# An antibody Fv against a DeoR family transcriptional regulator

The surface this antibody covered on its target, a DeoR family transcriptional regulator, was formed by two helices, the proline-containing loop between them, and a strand leading into the C-terminal tail.

Target sequence: MSARDRQQAIRRLFAQQPGPLRTGQVWQYCRAHGLAPCRATVRRDLEKLTARGVLRPEGPENARVYWLRFGGDR

Starting Fv: VH: EVQLVESGGGLVQPGRSLTLSCGASGFTFSDSNMHWVRQAPGKGLEWVSGIRYDGSAIGYADSVKGRFIISRDNAKNSLYLHMRSLTAEDTALYYCAKYTITLDEGFTYDSYWGQGTLVTVSS VL: QSVLTQPPSVSAAPGQKVAISCSGSTSKLENQYVSWYQQFPGTAPKLLLYDNKFRASGIPDRFSGSKSGTSATLGITGLQTGDEAVYFCSTLDLSKSRWLFGGGTKLTVL

Folding the sequences together gives this model.
């Protein structure tokens, strides 16, 4: 399963449930669909999607949640 | 307990306007995308319009684009559908609806629908 | 007209099985997850299956779902008279921000 396909699935999740979502919650979704081997993979995806402006992080690192950024589902 | 209650339906003449309302309770309305879905008597389901949780994105079915306006008031936990230039083709039961993905203990998908409010467009 | 095509009706006897198909354009359904709804007369639709194959809470395992390419299937085994309803397939077309429904299939249990 490619990182691009997994990151598209994560964007689809946020388009339906815009937030707030923790890394562990996104991991549960990815695990249910066989999209990621571990939580650390999902954490890196969330960081990449944040750097690209798709997601907006909120809160300190140990309690971070993510929201779909305005226009981020495009 | 999630509750969605539609109101504002009724009998109207073609060419007239009507505003539907949906009152929401039992969940954080301002976190939820919301939708109107209609069903003509004896027919299937037709999605009409949807609005993002913050109002920043709106979609319409081609059949209603330019005539209907969806809006929300998050302070009042309310969803609206402003319908203009009504025709007999708009006669239907109108549902306020949402879907939710819950990820707290596993993965579940739920949908919630109101009872519907009937709109009849007839001379 | 619906983008998702379903047969208008199917029937079978109690205890038997049926399959209800749902097909769409190659690009749309192939890339999207399918949900199934059950609707009894005079009531709102009820979620039955989501993301092709997962059962909603309280749905017995005699209801099953699958998807292959441009087609999805709802399977029902051990049919009961209480299964008479209209069944709709559905998908979220995220490219156009639309919630699509099939035309519905009326199941009759004779």
């Amino acid at each position: 399963m490619s990182a691009r396909d997994r990151q598209q699935a994560i964007r689809r999740l946020f388009a339906q449930q815009p937030g707030p979502l923790r890394t562990g919650q996104v991991w549960q979704y990815c695990r249910a669909h066989g999209l990621a081997p571990c939580r650390a993979t999902v954490r890196r995806d969330l960081e990449k999607l944040t750097a690209r402006g798709v997601l907006r992080p909120e809160g300190p690192e140990n309690a971070r949640v993510y929201w779909l950024r305005f226009g981020g589902d495009r | 307990e999630v509750q969605l209650v539609e109101s504002g339906g009724g009998l109207v003449q073609p060419g007239r306007s009507l505003t539907l309302s949906c009152g929401a309770s039992g969940f954080t309305f301002s976190d939820s995308n919301m939708h109107w879905v209609r069903q003509a008597p004896g027919k299937g389901l037709e999605w009409v319009s949807g609005i993002r949780y913050d109002g920043s994105a709106i979609g319409y079915a081609d059949s209603v684009k330019g005539r209907f306006i969806i809006s929300r008031d998050n302070a009042k936990n309310s969803l609206y559908l402003h319908m203009r230039s009504l025709t007999a083709e708009d006669t239907a039961l109108y549902y306020c609806a949402k879907y939710t993905i819950t990820l707290d203990e596993g993965f579940t998908y739920d949908s919630y629908w109101g009872q519907g409010t009937l709109v009849t467009v007839s001379s | 007209q619906s983008v998702l095509t379903q047969p208008p009706s199917v029937s079978a006897a109690p205890g038997q099985k049926v399959a209800i198909s749902c097909s769409g354009s190659t690009s749309k359904l192939e890339n999207q997850y399918v949900s199934w709804y059950q609707q009894f007369p005079g009531t709102a639709p009820k979620l039955l299956l989501y993301d092709n194959k997962f059962r909603a809470s309280g749905i017995p395992d005699r209801f099953s779902g699958s998807k292959s390419g441009t087609s999805a299937t709802l399977g029902i085994t051990g049919l009961q008279t209480g299964d008479e309803a209209v069944y709709f397939c559905s998908t979220l077309d995220l490219s156009k921000s639309r919630w699509l429904f099939g035309g519905g299939t009326k199941l009759t249990v004779l």

Binder residues carry H: or L: for the heavy or light chain, and target residues have no prefix. Numbering is sequential along each chain. CDR-H3 lay across both helices, around Leu13 and Tyr29, while CDR-H2 reached Pro18 and the strand at Trp67. The light chain met Arg12 and His33.

All structures, and the effect of every mutation, came from computational prediction rather than measurement. Each mutant was built on and compared with the template, the best design up to that point.

## 1. H:Tyr99Trp/L:Tyr33Arg

H:Tyr99 in CDR-H3 rested against Gln16, and L:Tyr33 in CDR-L1 against Arg12 and His33. Replacing both was predicted to be very harmful. The complex could not be modelled reliably, so any explanation is tentative: tryptophan may have been too bulky, or the new arginine repelled by Arg12.

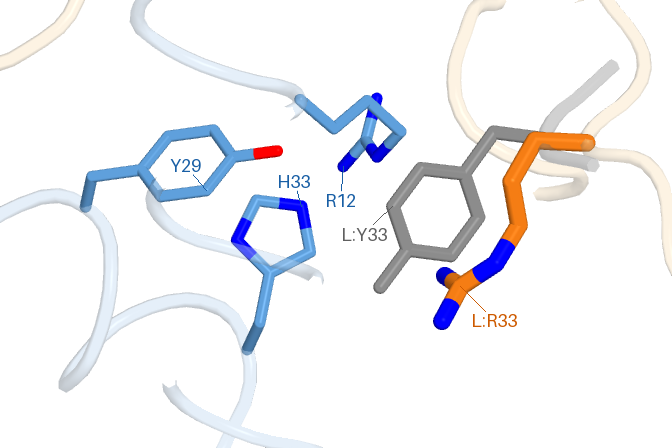
L:Tyr33Arg overlaid on the template's pose near Arg12, Tyr29 and His33, with the old side chain gray, the new one orange and target residues blue. Throughout, dashed lines are the polar contacts of just the one model drawn; only those that persist from model to model count as bonds in the text.

## 2. H:Tyr53Arg/H:Asp104Ser

H:Tyr53 in CDR-H2 touched Pro18 and Trp67, while H:Asp104 in CDR-H3 hydrogen-bonded to Gln25. Predicted affinity decreased. The arginine kept only Pro18, and the serine made a backbone hydrogen bond to Gln28 instead of reaching Gln25. H:Ile101 also lost its bond to Gln17. Weaker polar anchoring of CDR-H3 may be responsible, as may extra positive charge facing an arginine-rich target.

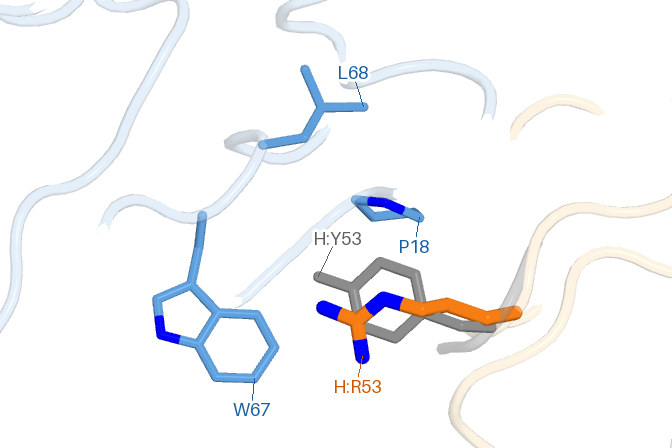
H:Tyr53Arg with Pro18, Trp67 and Leu68.

## 3. H:Ile101Tyr/L:Ser97Asp

H:Ile101 sat against Leu13, Gln16 and Gln17, its backbone hydrogen-bonded to Gln17. L:Ser97 in CDR-L3 only grazed Arg74. The pair was predicted to strengthen binding and became the template.

The tyrosine retained Leu13 and the backbone bond and extended to Tyr29, spanning both helices. Next door, H:Thr100 gained a hydrogen bond to Gln17. The aspartate formed a salt bridge with Arg74, although it lay close to the like-charged Asp73. Either mutation could have supplied the gain.

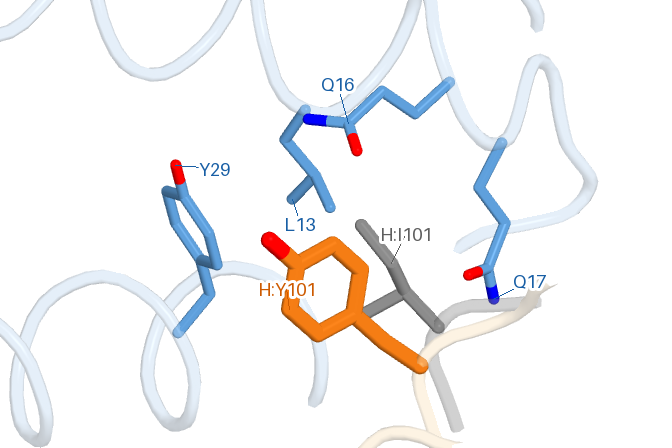
H:Ile101Tyr with Leu13, Gln16, Gln17 and Tyr29.

## 4. H:Asn33Ser/L:Leu94Gly

H:Asn33 in CDR-H1 hydrogen-bonded to the Ala15 backbone and touched Pro18, and L:Leu94 in CDR-L3 covered Arg12 and Ala15. Predicted affinity fell sharply. Serine merely brushed Pro18, glycine hardly reached Ala15, and the pose shifted, breaking the Arg74 salt bridge. Shortening both side chains probably removed the support around the end of the first helix.

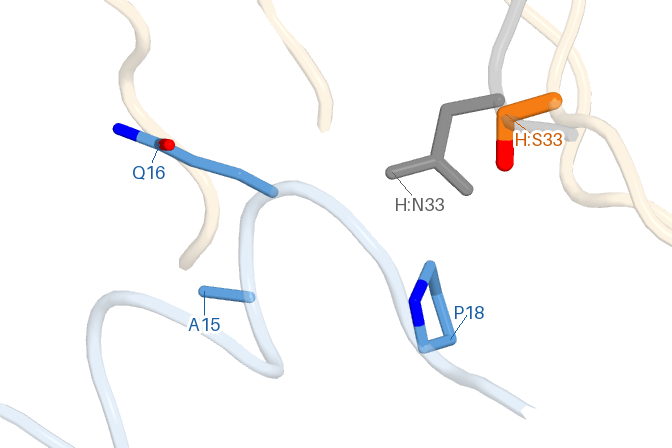
H:Asn33Ser with Ala15, Gln16 and Pro18.

## 5. H:Thr100Gly/H:Gly106Tyr

Within CDR-H3, H:Thr100 hydrogen-bonded to Gln17 and H:Gly106 made slight contact with Gln28. This mutant was predicted to weaken binding severely, and it had no dependable pose. Glycine cannot supply threonine's hydroxyl, and a tyrosine at H:106 may have crowded or reshaped the loop. The template was unchanged.

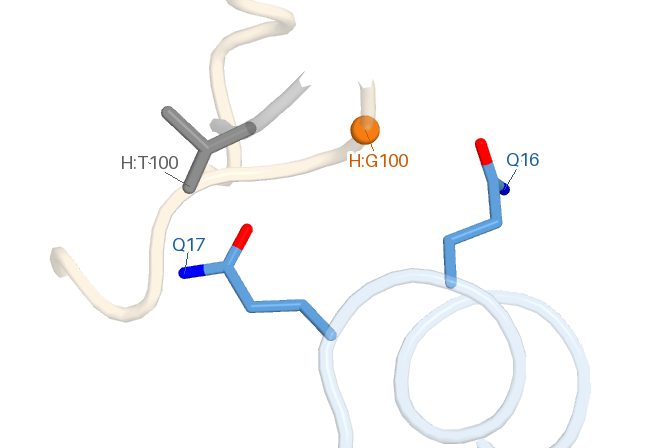
H:Thr100Gly superimposed on the template's pose, with Gln16 and Gln17.

## 6. H:Asp31Glu/H:Leu103Val

H:Asp31 in CDR-H1 leaned on Trp67, and H:Leu103 in CDR-H3 nestled among Leu13, Gln25, Gln28 and Tyr29. Conservative as they were, the mutations were predicted to be very harmful. Glutamate kept Trp67 and added Pro20, but valine touched only Gln25, and the bond from H:Asp104 to Gln25 disappeared. Valine was probably too short to fill the space between the helices.

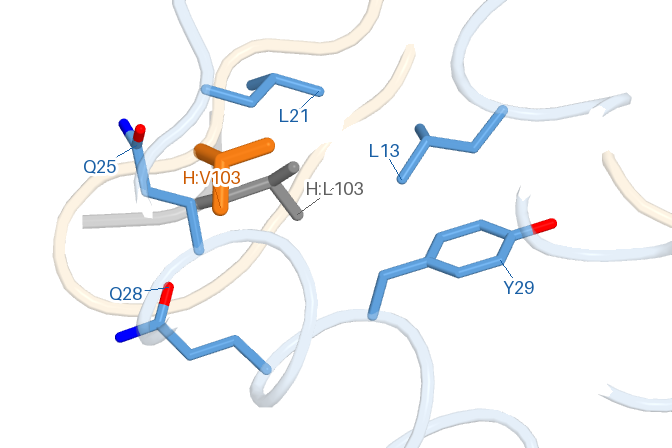
H:Leu103Val with Leu13, Leu21, Gln25, Gln28 and Tyr29.

## 7. H:Tyr101Ile/L:Ser95Leu

H:Tyr101, which spanned Leu13 and Tyr29, reverted to isoleucine, and leucine replaced L:Ser95, a CDR-L3 residue in glancing contact with Arg74. A large decrease in predicted affinity followed. Isoleucine touched Leu13 and Gln16 but not Tyr29, and both its backbone and H:Thr100 lost their bonds to Gln17. The leucine only skimmed Gln8 and Asp73, apparently offering little in return.

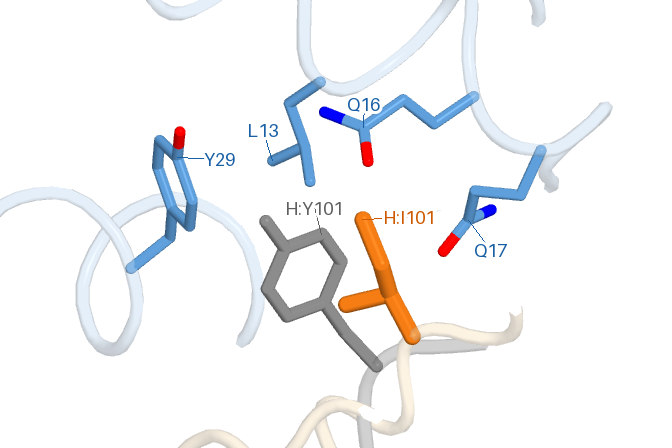
H:Tyr101Ile with Leu13, Gln16, Gln17 and Tyr29.

## 8. H:Tyr101Ile/L:Glu30Arg

The same reversion was paired with a charge reversal at L:Glu30, a CDR-L1 residue with no persistent target contact. Binding was predicted to weaken greatly. Position H:101 again lost Tyr29 and its backbone bond to Gln17. The arginine found no stable partner, and neighbouring L:Asn31 lost a backbone hydrogen bond to Arg12. The shared reversion was the natural suspect, though added positive charge may have contributed.

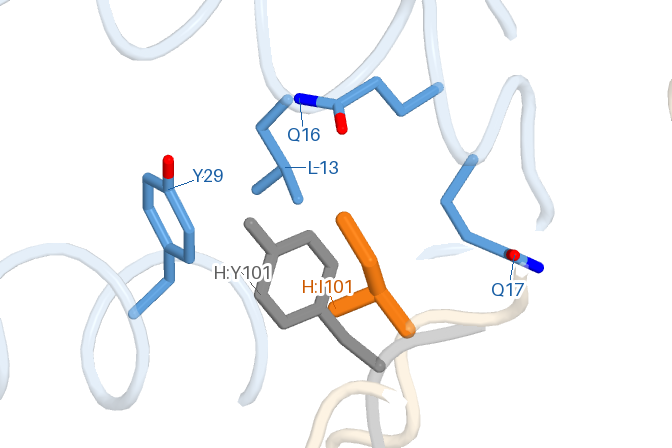
H:Tyr101Ile beside Leu13, Gln16, Gln17 and Tyr29.

## 9. H:Phe107Met/L:Leu94Ile

H:Phe107 in CDR-H3 lay along the second helix at Tyr29, Ala32 and His33, while L:Leu94 covered Arg12 and Ala15. These hydrophobic exchanges were predicted to be helpful, and both were carried forward. Each new side chain kept its predecessor's partners, and the H:Gly106 backbone regained a hydrogen bond to Gln28. Flexible methionine may have let the loop settle closer, but its effect was not separated from isoleucine's.

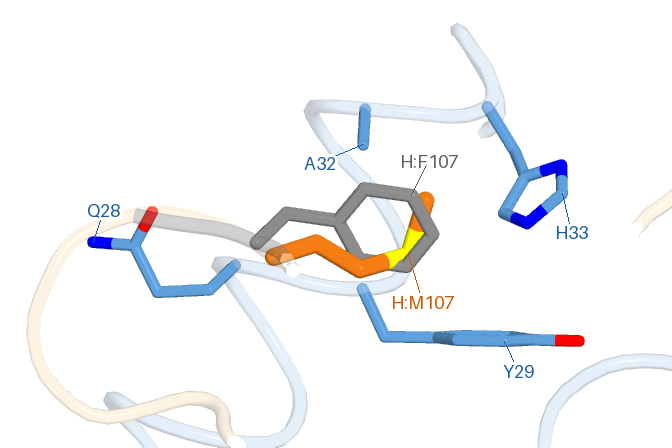
H:Phe107Met with Gln28, Tyr29, Ala32 and His33.

## 10. H:Asp31Asn/H:Tyr53Asn

H:Asp31 touched Trp67. H:Tyr53 contacted Pro18 and Trp67 and, in this template, hydrogen-bonded to the Leu68 backbone. With asparagine at both positions, predicted affinity increased, giving a new template. H:Asn31 stayed against Trp67, while H:Asn53 kept only Pro18. The contacts do not explain the gain, but the aromatic ring was evidently dispensable in this combination.

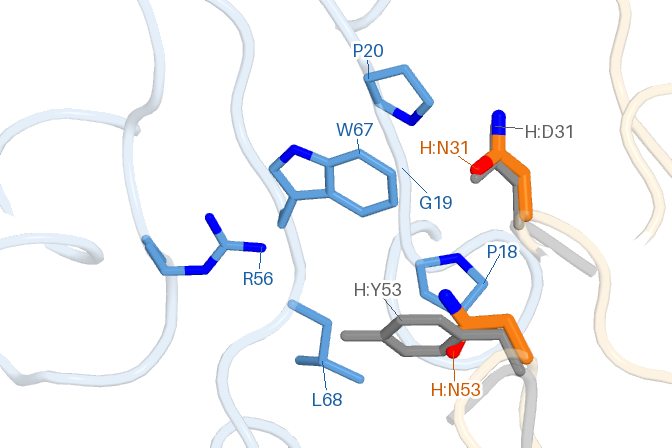
H:Asp31Asn/H:Tyr53Asn with Pro18, Gly19, Pro20, Arg56, Trp67 and Leu68.

## 11. H:Ser56Asp/H:Tyr101Ile

H:Ser56 in CDR-H2 rested on Phe70, and H:Tyr101 still bridged Leu13 and Tyr29. The mutant was predicted to be harmful. Aspartate made no lasting contact, and H:Arg52 lost the salt bridge it had by then formed with Asp73. Isoleucine preserved the backbone bond to Gln17 this time, yet Tyr29 and the H:Thr100 bond were lost, suggesting that the backbone bond alone was insufficient.

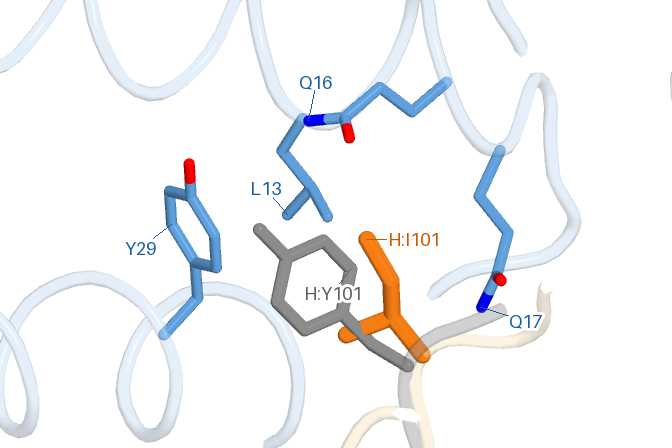
H:Tyr101Ile among Leu13, Gln16, Gln17 and Tyr29.

## 12. H:Arg52Thr/H:Tyr101Ile

Here the reversion at H:101 accompanied replacement of H:Arg52, which lay against Leu68 and paired with Asp73. Predicted affinity went down. Threonine touched only Gly71, and H:Ser56 left Phe70. Isoleucine once more failed to reach Tyr29, and H:Thr100 released Gln17. That isoleucine fared worse with every partner mutation pointed to the tyrosine's value, although it was never tested alone.

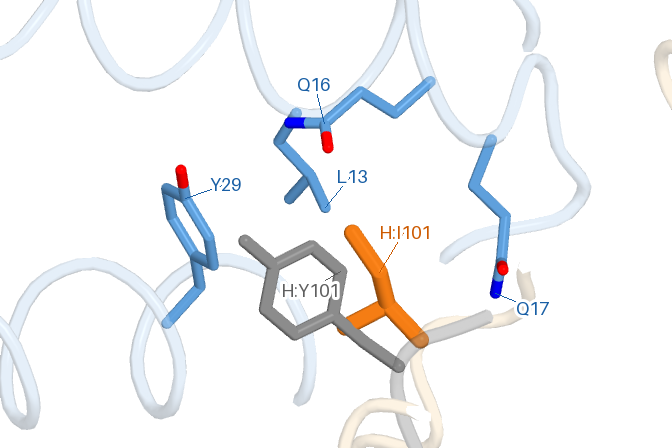
H:Tyr101Ile with the surrounding Leu13, Gln16, Gln17 and Tyr29.

## 13. H:Tyr101His/L:Phe54Glu

Histidine replaced H:Tyr101 at Leu13 and Tyr29, and glutamate replaced L:Phe54, which met His33 from CDR-L2. Together they were predicted to weaken binding drastically. No trustworthy pose emerged. Both mutations exchanged a large aromatic group for something more polar, so lost hydrophobic packing at either site is a plausible cause.

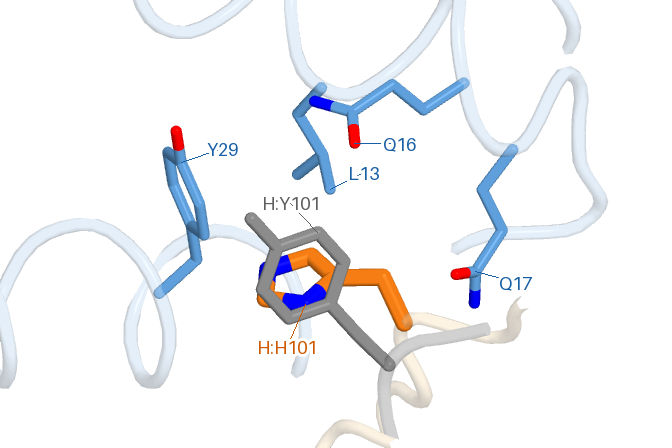
H:Tyr101His laid onto the template's pose, with Leu13, Gln16, Gln17 and Tyr29.

## 14. H:Ser56Met/L:Asp97Glu

H:Ser56 touched Phe70, and L:Asp97 paired with Arg74 near Asp73. These mutations were predicted to be harmless, but brought no clear gain, so the template stayed. Neither new side chain held a steady contact, and the salt bridge from H:Arg52 to Asp73 also vanished. The tail therefore seemed to contribute little, which would favor H:Tyr101 as the source of the gain in mutant 3.

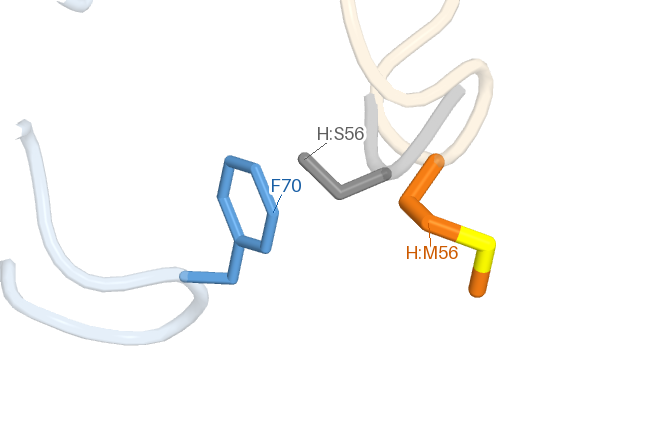
H:Ser56Met with Phe70.

## 15. H:Tyr101Asn/H:Asp104Gln

H:Tyr101 linked Leu13 to Tyr29, and H:Asp104 hydrogen-bonded to Gln25. Predicted affinity dropped steeply, and the Fv could not be placed with confidence. Asparagine was probably too small and polar to span the helices, while glutamine may have disturbed the Gln25 bond.

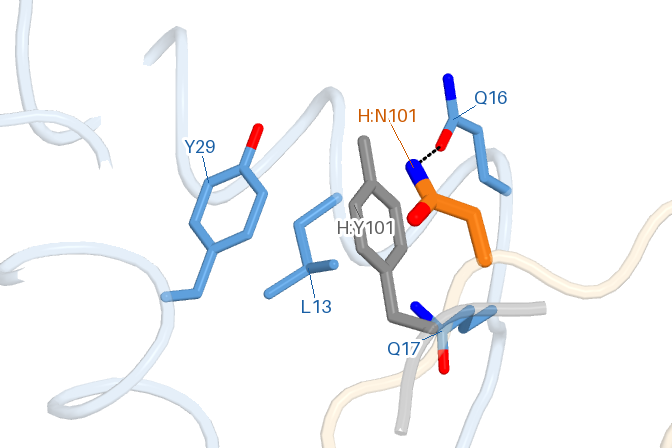
H:Tyr101Asn overlaid on the template's pose, with Leu13, Gln16, Gln17 and Tyr29.

## What this target wants from a binder

The best design was mutant 10, carrying H:Asp31Asn/H:Tyr53Asn/H:Ile101Tyr/H:Phe107Met/L:Leu94Ile/L:Ser97Asp. Its interface was modelled with confidence, and it was predicted to bind far more strongly than the starting Fv.

Final Fv: VH: EVQLVESGGGLVQPGRSLTLSCGASGFTFSNSNMHWVRQAPGKGLEWVSGIRNDGSAIGYADSVKGRFIISRDNAKNSLYLHMRSLTAEDTALYYCAKYTYTLDEGMTYDSYWGQGTLVTVSS VL: QSVLTQPPSVSAAPGQKVAISCSGSTSKLENQYVSWYQQFPGTAPKLLLYDNKFRASGIPDRFSGSKSGTSATLGITGLQTGDEAVYFCSTLDISKDRWLFGGGTKLTVL

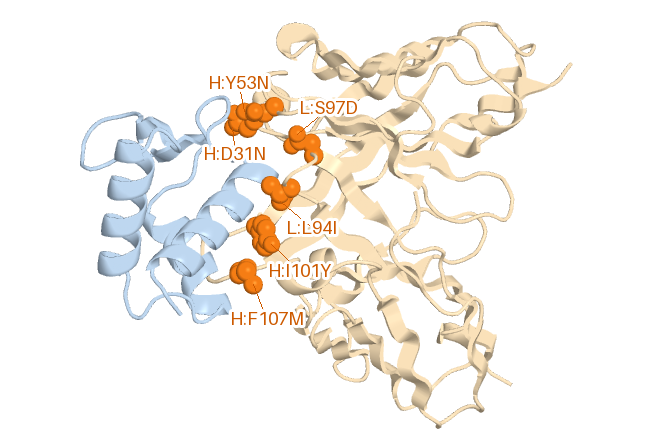
The final complex, with the target pale blue, the binder pale orange and side chains that differ from the start as orange spheres.

Because mutations came in pairs, individual preferences remain inferences. The predictions favor a CDR-H3 that covers the hydrophobic surface around Leu13 and Tyr29, with tyrosine at H:101, leucine at H:103 and methionine at H:107 extending to Ala32 and His33. Around this core they favor hydrogen bonds from H:Asn33 to the Ala15 and Gln16 backbone, H:Thr100 to Gln17, H:Asp104 to Gln25 and the H:Gly106 backbone to Gln28.

They also support an aliphatic side chain at L:94 over Arg12 and Ala15, and keeping the aromatics at H:99, beside Gln16, and at L:33 and L:54, beside His33. Asparagine suited H:31 and H:53, whereas the salt bridges to the tail appeared optional.

The changes to avoid, on these predictions, are smaller or more polar side chains at H:101, trimming H:103, H:33 or L:94, and added bulk at H:99 or H:106. New arginines also deserve caution against this already basic target, since every mutant that introduced one was predicted to bind more weakly.